Nanobody mutations against a Flavobacteriia AIG2-like protein

Our target was the gamma-glutamylcyclotransferase AIG2-like domain-containing protein from Flavobacteriia.

Target sequence: MEHLFVYGTLIPGQENDFVLKNIPGNWQKATTKGFFDAKGWHKTQGFPAVILDKNGETIHGYLFSSNEISKHWKKIDDFETIIYQRVLTTVFLENKTEILAYIYELNSSLAHGIQLQK

Starting nanobody, numbered sequentially along the chain: EVQLVESGGGLVQPGGSLTLSCAASGFSIKYLNVAWYRQAPGKKRELVAGITYRGSTKYMDSVKGRFTISRDNAKNSVYLQMNSLRAEDTAVYYCATAPPEALSWGDGDGSAVLWGQGTLVTVSS

Predicted complex (target, then binder):
């Protein structure tokens, strides 16, 4: 049983839900701790980008739990590209249970190429 | 290493044509949205054309009908065919990428993550 925390377009009904759609598993509400970067989810024209931080804000999302997801990590990693990196973090369920889950965090080694236009 | 490399720039006469190429090294563009931007001396960088990972395209109004963006995932490359070139098309042209999760790169110039170094296009009258 492995877990993926999702806070962007992979959520069921969102633009890229096809990525997880055919993987057997269960969805439930969850949170993690972090900050959105300057180009993160709070920008109307940006993309979902979270930097994990235990002292950060509550990031709302969904936990996808699956016995089959391990067969698909290469496909999901390919879709997210090198722009994200898959890491483990603590995720909190509605019942306060803590679970280790994977998340796609912004790949900080590539952040040097980001250019802001005003 | 991870990079985008633009090529195909040069000096052309008004009415001429150029094809710009953007080649990715060290990563795949398969699921990346890709766009061409340009910056003329003393001007802000502006979106010229974009192509999503699904193949949908957008163009700035002044280049519609003259420029065509395309992608070839097998060659890991994106192209900008520029026809009927005008003096106002003179600029440094940049290739840039955004993740598939970016909903709109044309409205959010901050959506681009990886940028090339640029290729100069000069249209001399």

Every structure and binding effect here was computed, and none was measured.

We begin with D109E, in the nanobody's CDR3, where the aspartate only grazed target Q117. The mutation was predicted to be tolerated, with no real gain, so the starting design remained our baseline. The glutamate found no lasting partner, which suggests that the length of this peripheral acidic side chain mattered little.

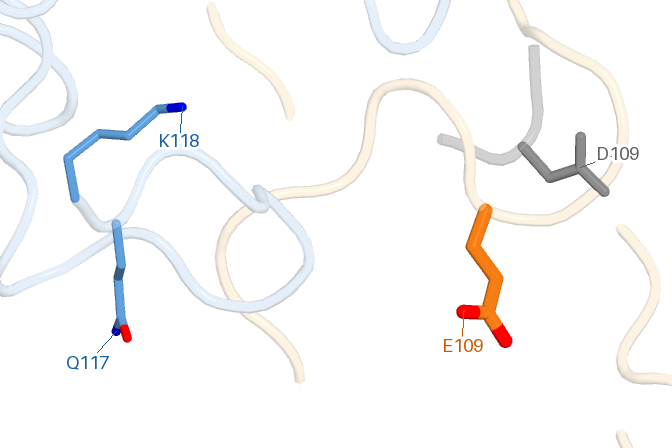
D109E near target Q117 and K118, with the old side chain in gray, the new one in orange and target residues in blue. Each close-up shows one of several predicted models, with close polar atoms joined by dashes; some don't hold up in repeat predictions, and the text doesn't count them.

Y31S took us to CDR1, where the tyrosine lay against target D78 and F79. The modelled interaction got weaker, and Y31 stayed. This variant could not be placed reliably on the target, but serine was probably too small to cover the surface that the aromatic ring had covered.

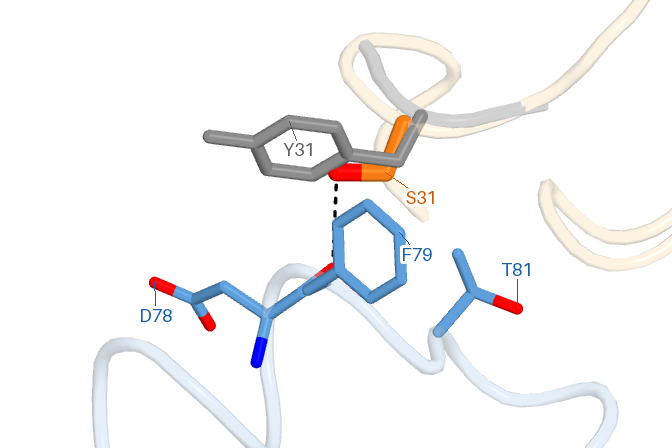
Y31S with target D78, F79 and T81.

G108D put an aspartate in place of a CDR3 glycine that had no persistent contact with the target. It was predicted to be severely damaging and was dropped. No dependable binding arrangement emerged, and the contacts offered no explanation. Perhaps the loop needed glycine's backbone freedom, or could not accommodate another negative charge.

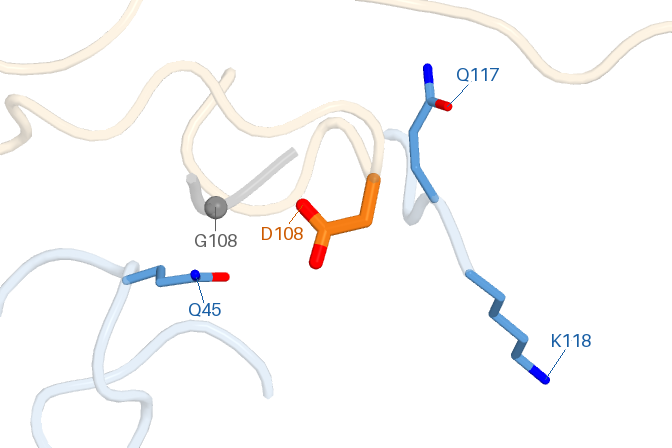
G108D, laid onto the earlier design's pose, with target Q45, Q117 and K118.

Now consider E101H, also in CDR3. The glutamate hydrogen-bonded to the side chain and backbone of target T9, rested against T9, P48 and Y84, and sat close to target E80. With histidine, the modelled interaction got much stronger, and this variant became the baseline. H101 hydrogen-bonded to T9 and E80 while fitting against target L10 and Y84. The likely reason was that a repulsion between negative charges had given way to a hydrogen bond.

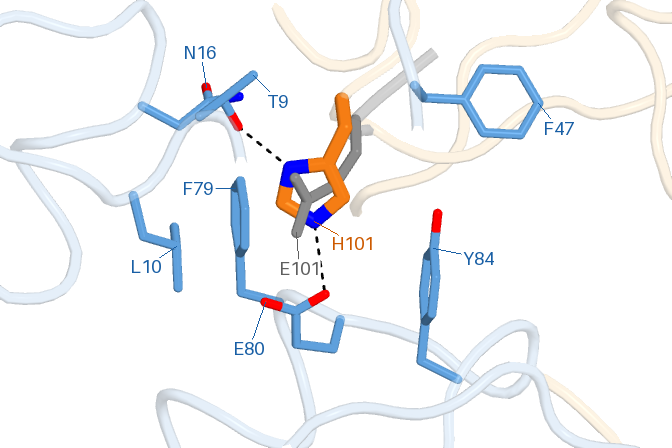
E101H among target T9, L10, E80 and Y84.

H101Q exchanged that histidine, with its bonds to target T9 and E80 and its packing against L10 and Y84, for glutamine. The predicted damage was large, so H101 was kept. Glutamine still bonded to E80 and touched target T9, P48 and Y84, but it lacked the T9 hydrogen bond and the L10 contact. Apparently, removing the negative charge was only part of what histidine had offered.

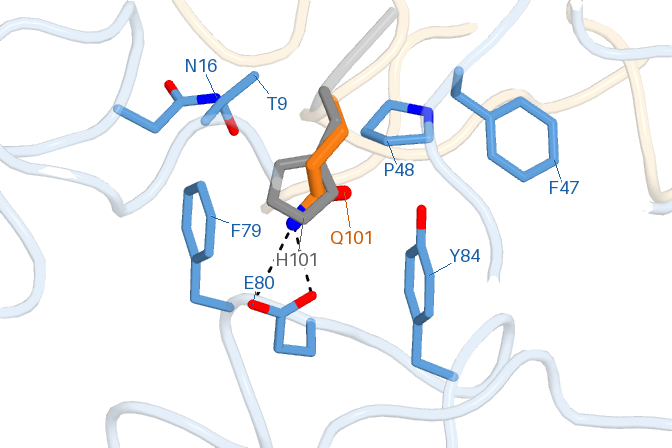
H101Q among target T9, P48, E80 and Y84.

The next variant combined L103R, D109E and A112G in CDR3. L103 lay against target E15 and G46, while D109 and A112 had no stable partners. The combination was predicted to be advantageous, and all three mutations entered the baseline. R103 hydrogen-bonded to target Q14 and paired its backbone with that of target Q45, whereas E109 and G112 only brushed target Q117. In the nanobody framework, V2 gained contact with target I114, and W115 with Q117. The loop may have settled better against the target, but we cannot credit any single mutation.

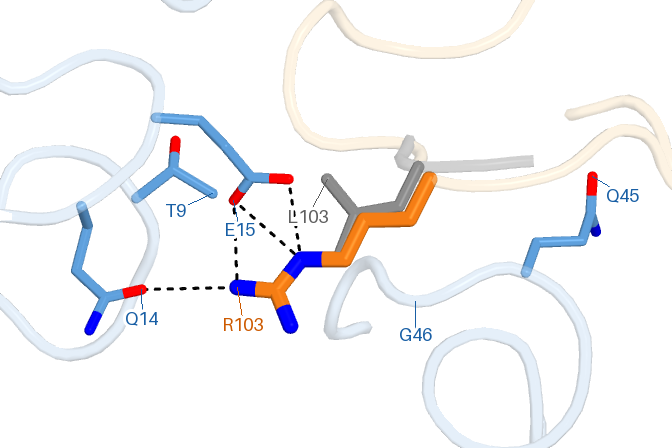
L103R with target Q14, E15, Q45 and G46.

One position along came S104K. The serine hydrogen-bonded to the backbone of target T44, and its own backbone bonded to that of target Q45. The modelled interaction got stronger, and K104 was carried forward. Lysine kept the backbone pairing and lay along T44 and Q45, although the T44 hydrogen bond went, as did the contact between nanobody V2 and target I114. No salt bridge appeared, so the benefit plausibly came from packing by lysine's long hydrocarbon stem.

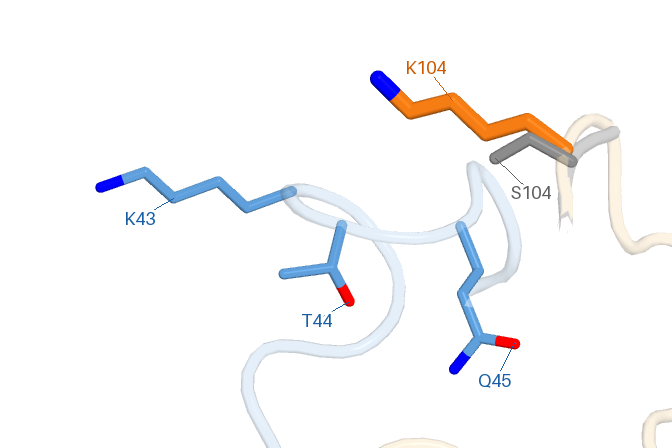
S104K beside target K43, T44 and Q45.

A102S, K104T and S111Q then came together in CDR3. A102 touched target F47, K104 had the contacts with T44 and Q45 that we just met, and the backbone of S111 bonded to Q45. This set was predicted to be damaging and was not kept. S102 only skimmed target Q45, G46 and F47, T104 held no lasting contact, and Q111 hardly reached Q45. Backbone hydrogen bonds also disappeared from nanobody R103 and G106 to Q45, and from G110 to target W41. New packing, of nanobody H101 on target P48 and W115 on target L116, evidently did not compensate. The loop seemed to have loosened, though the responsible mutation was not isolated.

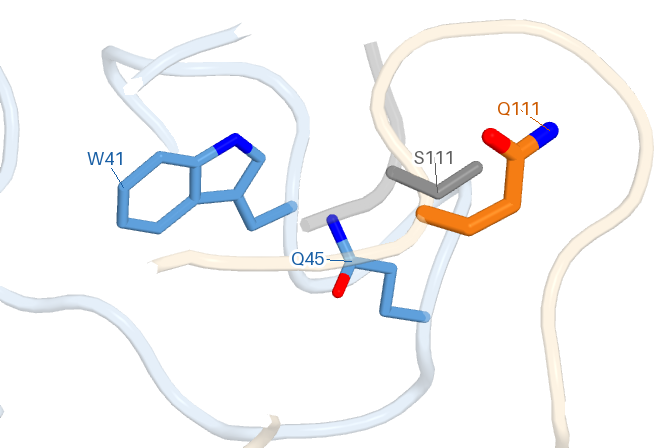
S111Q with target W41 and Q45.

G106K added a long, positive side chain to a CDR3 glycine whose backbone bonded to target Q45. The modelled interaction weakened, leaving the baseline unchanged. Lysine reached target T44, but the Q45 bond was gone. Nanobody K104 also lost its T44 packing and its backbone pairing with Q45, and G110 lost its bond to target W41. The new side chain probably gained its contact by displacing K104 and reshaping the loop.

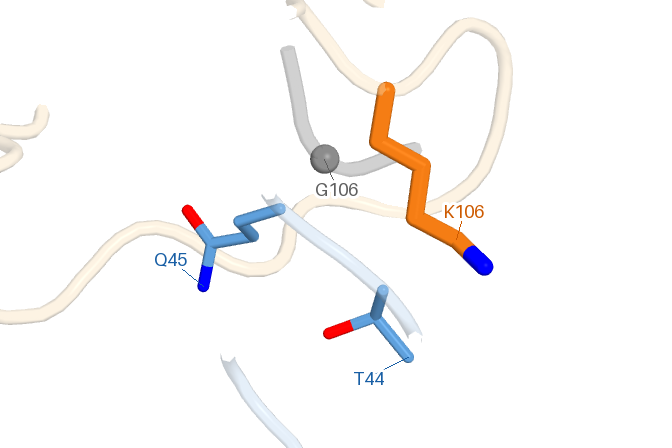
G106K beside target T44 and Q45.

Another variant joined L32I in CDR1 with P99I and G112L in CDR3. L32 sat against target T81 and I83, P99 nestled against target F47, I83 and Y84, and G112 lightly touched target W41. The variant was predicted to be highly damaging and was discarded. It gave no trustworthy pose from which to read new contacts. Altered hydrophobic shapes or added bulk might have spoiled the fit, but the individual effects could not be separated.

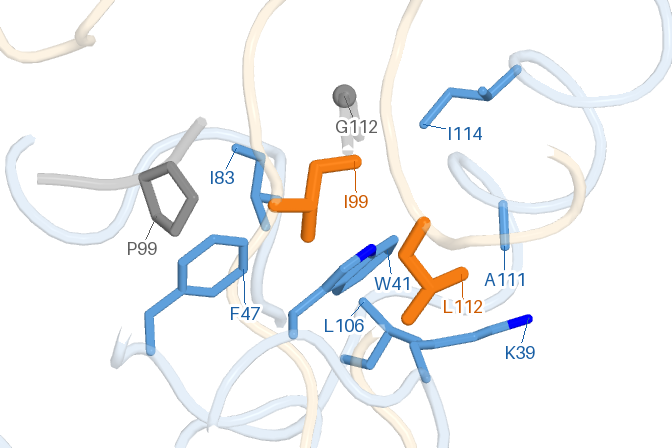
P99I and G112L, laid onto the earlier design's pose, with target W41, F47, I83 and I114.

With G106H we return to the glycine whose backbone bonded to target Q45. The modelled interaction got weaker, and glycine stayed. Like lysine, histidine leaned on target T44 and gave up the Q45 bond, with the same losses at nanobody K104 and G110. Such different side chains causing the same disruption pointed to bulk or backbone geometry more than charge.

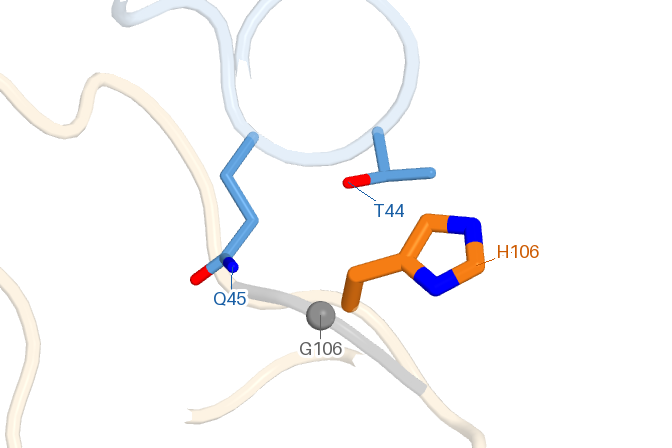
G106H beside target T44 and Q45.

H101Y placed a larger ring where histidine bonded to target T9 and E80 and touched L10 and Y84. It was predicted to be strongly damaging, so the baseline held. Tyrosine bonded to E80 and pressed against target T9, F47, F79, E80 and Y84, but lost the T9 hydrogen bond and the L10 contact. Nanobody R54, P100 and R103 also lost their hydrogen bonds to target E15, N16 and Q14, respectively. Making room for tyrosine likely pulled those partners apart, a cost that broader packing did not repay.

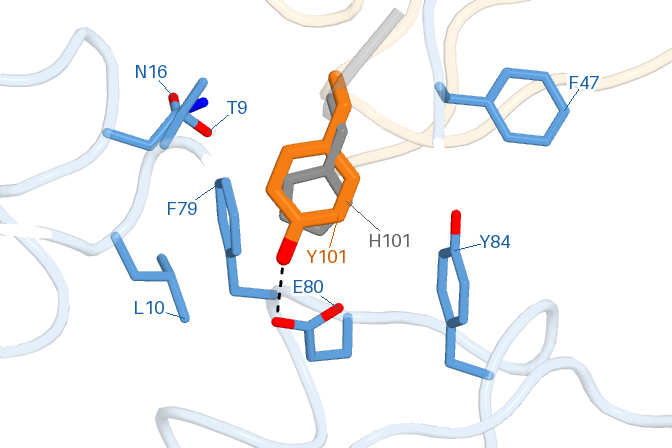
H101Y among target T9, F47, F79, E80 and Y84.

Back in CDR1, Y31D replaced the tyrosine resting on target D78 and F79. The modelled interaction became far weaker, and Y31 was retained. There was no reliable placement to inspect. As with serine, losing the ring probably hurt, and aspartate may also have been repelled by D78.

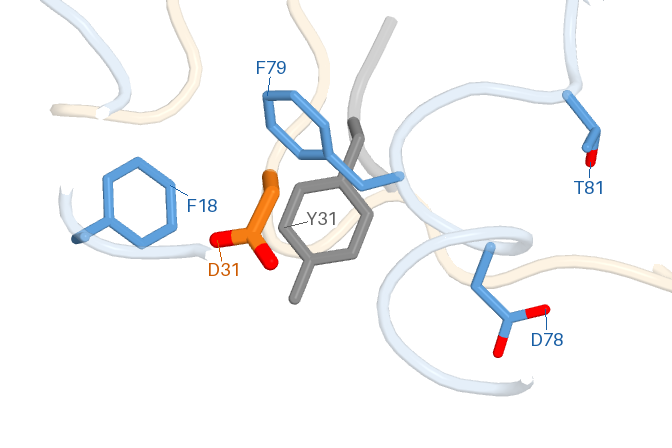
Y31D with target F18, D78, F79 and T81.

H101Q came up again, now on the baseline carrying R103 and K104, where histidine still bonded to target T9 and E80 and contacted L10 and Y84. The mutation was predicted to be damaging and was left out. Glutamine bonded to E80 and touched T9 without bonding to it. The packing against L10 and Y84 went, along with the same nanobody R54, P100 and R103 hydrogen bonds lost with tyrosine. Excess size alone therefore seemed an incomplete explanation, and histidine's particular shape and bonding geometry probably helped position its neighbours.

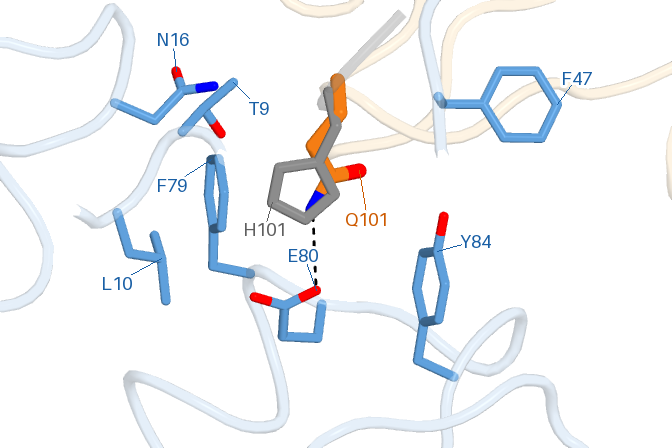
H101Q with target T9, L10, N16, E80 and Y84.

P99T changed the CDR3 proline seated against target F47, I83 and Y84. The modelled interaction got much weaker, so proline stayed. Threonine touched those same residues. Elsewhere, nanobody H101 gained packing on target E80 and L114 on target L110, while G106 lost its bond to target Q45. These shifts hardly explained so large an effect. One possibility is that proline's rigid ring held the loop in a suitable shape.

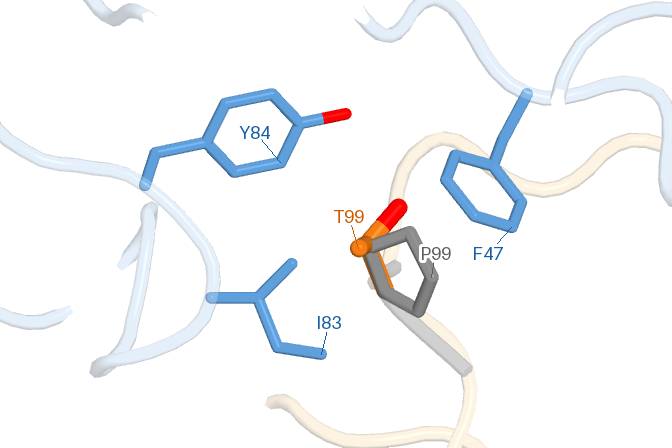
P99T against target F47, I83 and Y84.

R103S shortened a CDR3 arginine that hydrogen-bonded to target Q14, lay against target E15 and formed a salt bridge with it, and paired backbones with target Q45. The mutation was predicted to be tolerated but no improvement, and the baseline kept arginine. Serine preserved only the backbone pairing, while nanobody L114 picked up contact with target L110. This suggested that the backbone mattered more here than the salt bridge.

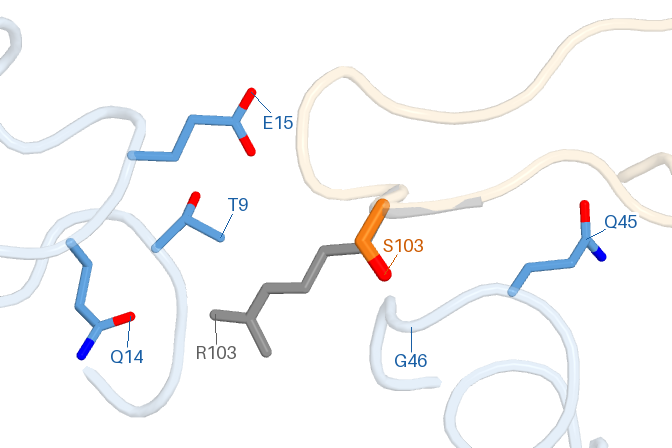
R103S with target Q14, E15 and Q45.

The best design overall thus carried E101H, L103R, S104K, D109E and A112G. Its interface was modelled with confidence, and its predicted interaction was much stronger than that of the starting nanobody.

Final sequence: EVQLVESGGGLVQPGGSLTLSCAASGFSIKYLNVAWYRQAPGKKRELVAGITYRGSTKYMDSVKGRFTISRDNAKNSVYLQMNSLRAEDTAVYYCATAPPHARKWGDGEGSGVLWGQGTLVTVSS

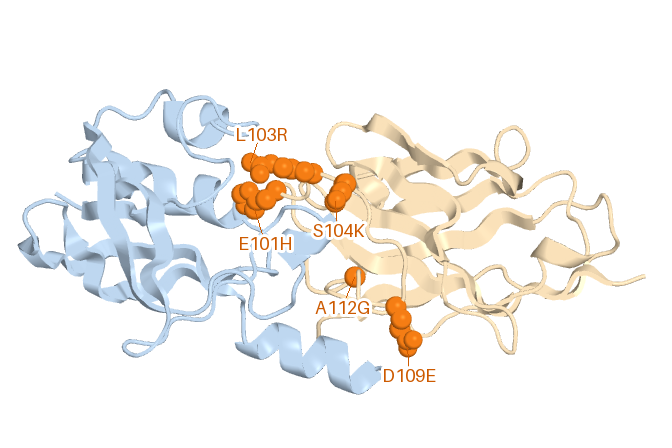
The whole final complex, with the target in pale blue, the nanobody in pale orange and side chains that differ from the start as orange spheres.

So what did this target want from a binder? The predictions favored histidine at nanobody position 101, where a compact ring could bond to both target T9 and E80. They favored proline at 99 against target F47, I83 and Y84, and an aromatic tyrosine at 31 over target D78 and F79. Along target T44 and Q45, they preferred a CDR3 held by backbone hydrogen bonds, with lysine's long side chain at 104 and glycine at 106. There was more freedom at 103, which accepted arginine or serine, and at 109, which accepted either acidic residue. The predictions argued against glutamate, glutamine or tyrosine at 101, small polar or acidic residues at 31, loss of the proline at 99, bulk at 106, and aspartate in place of the glycine at 108.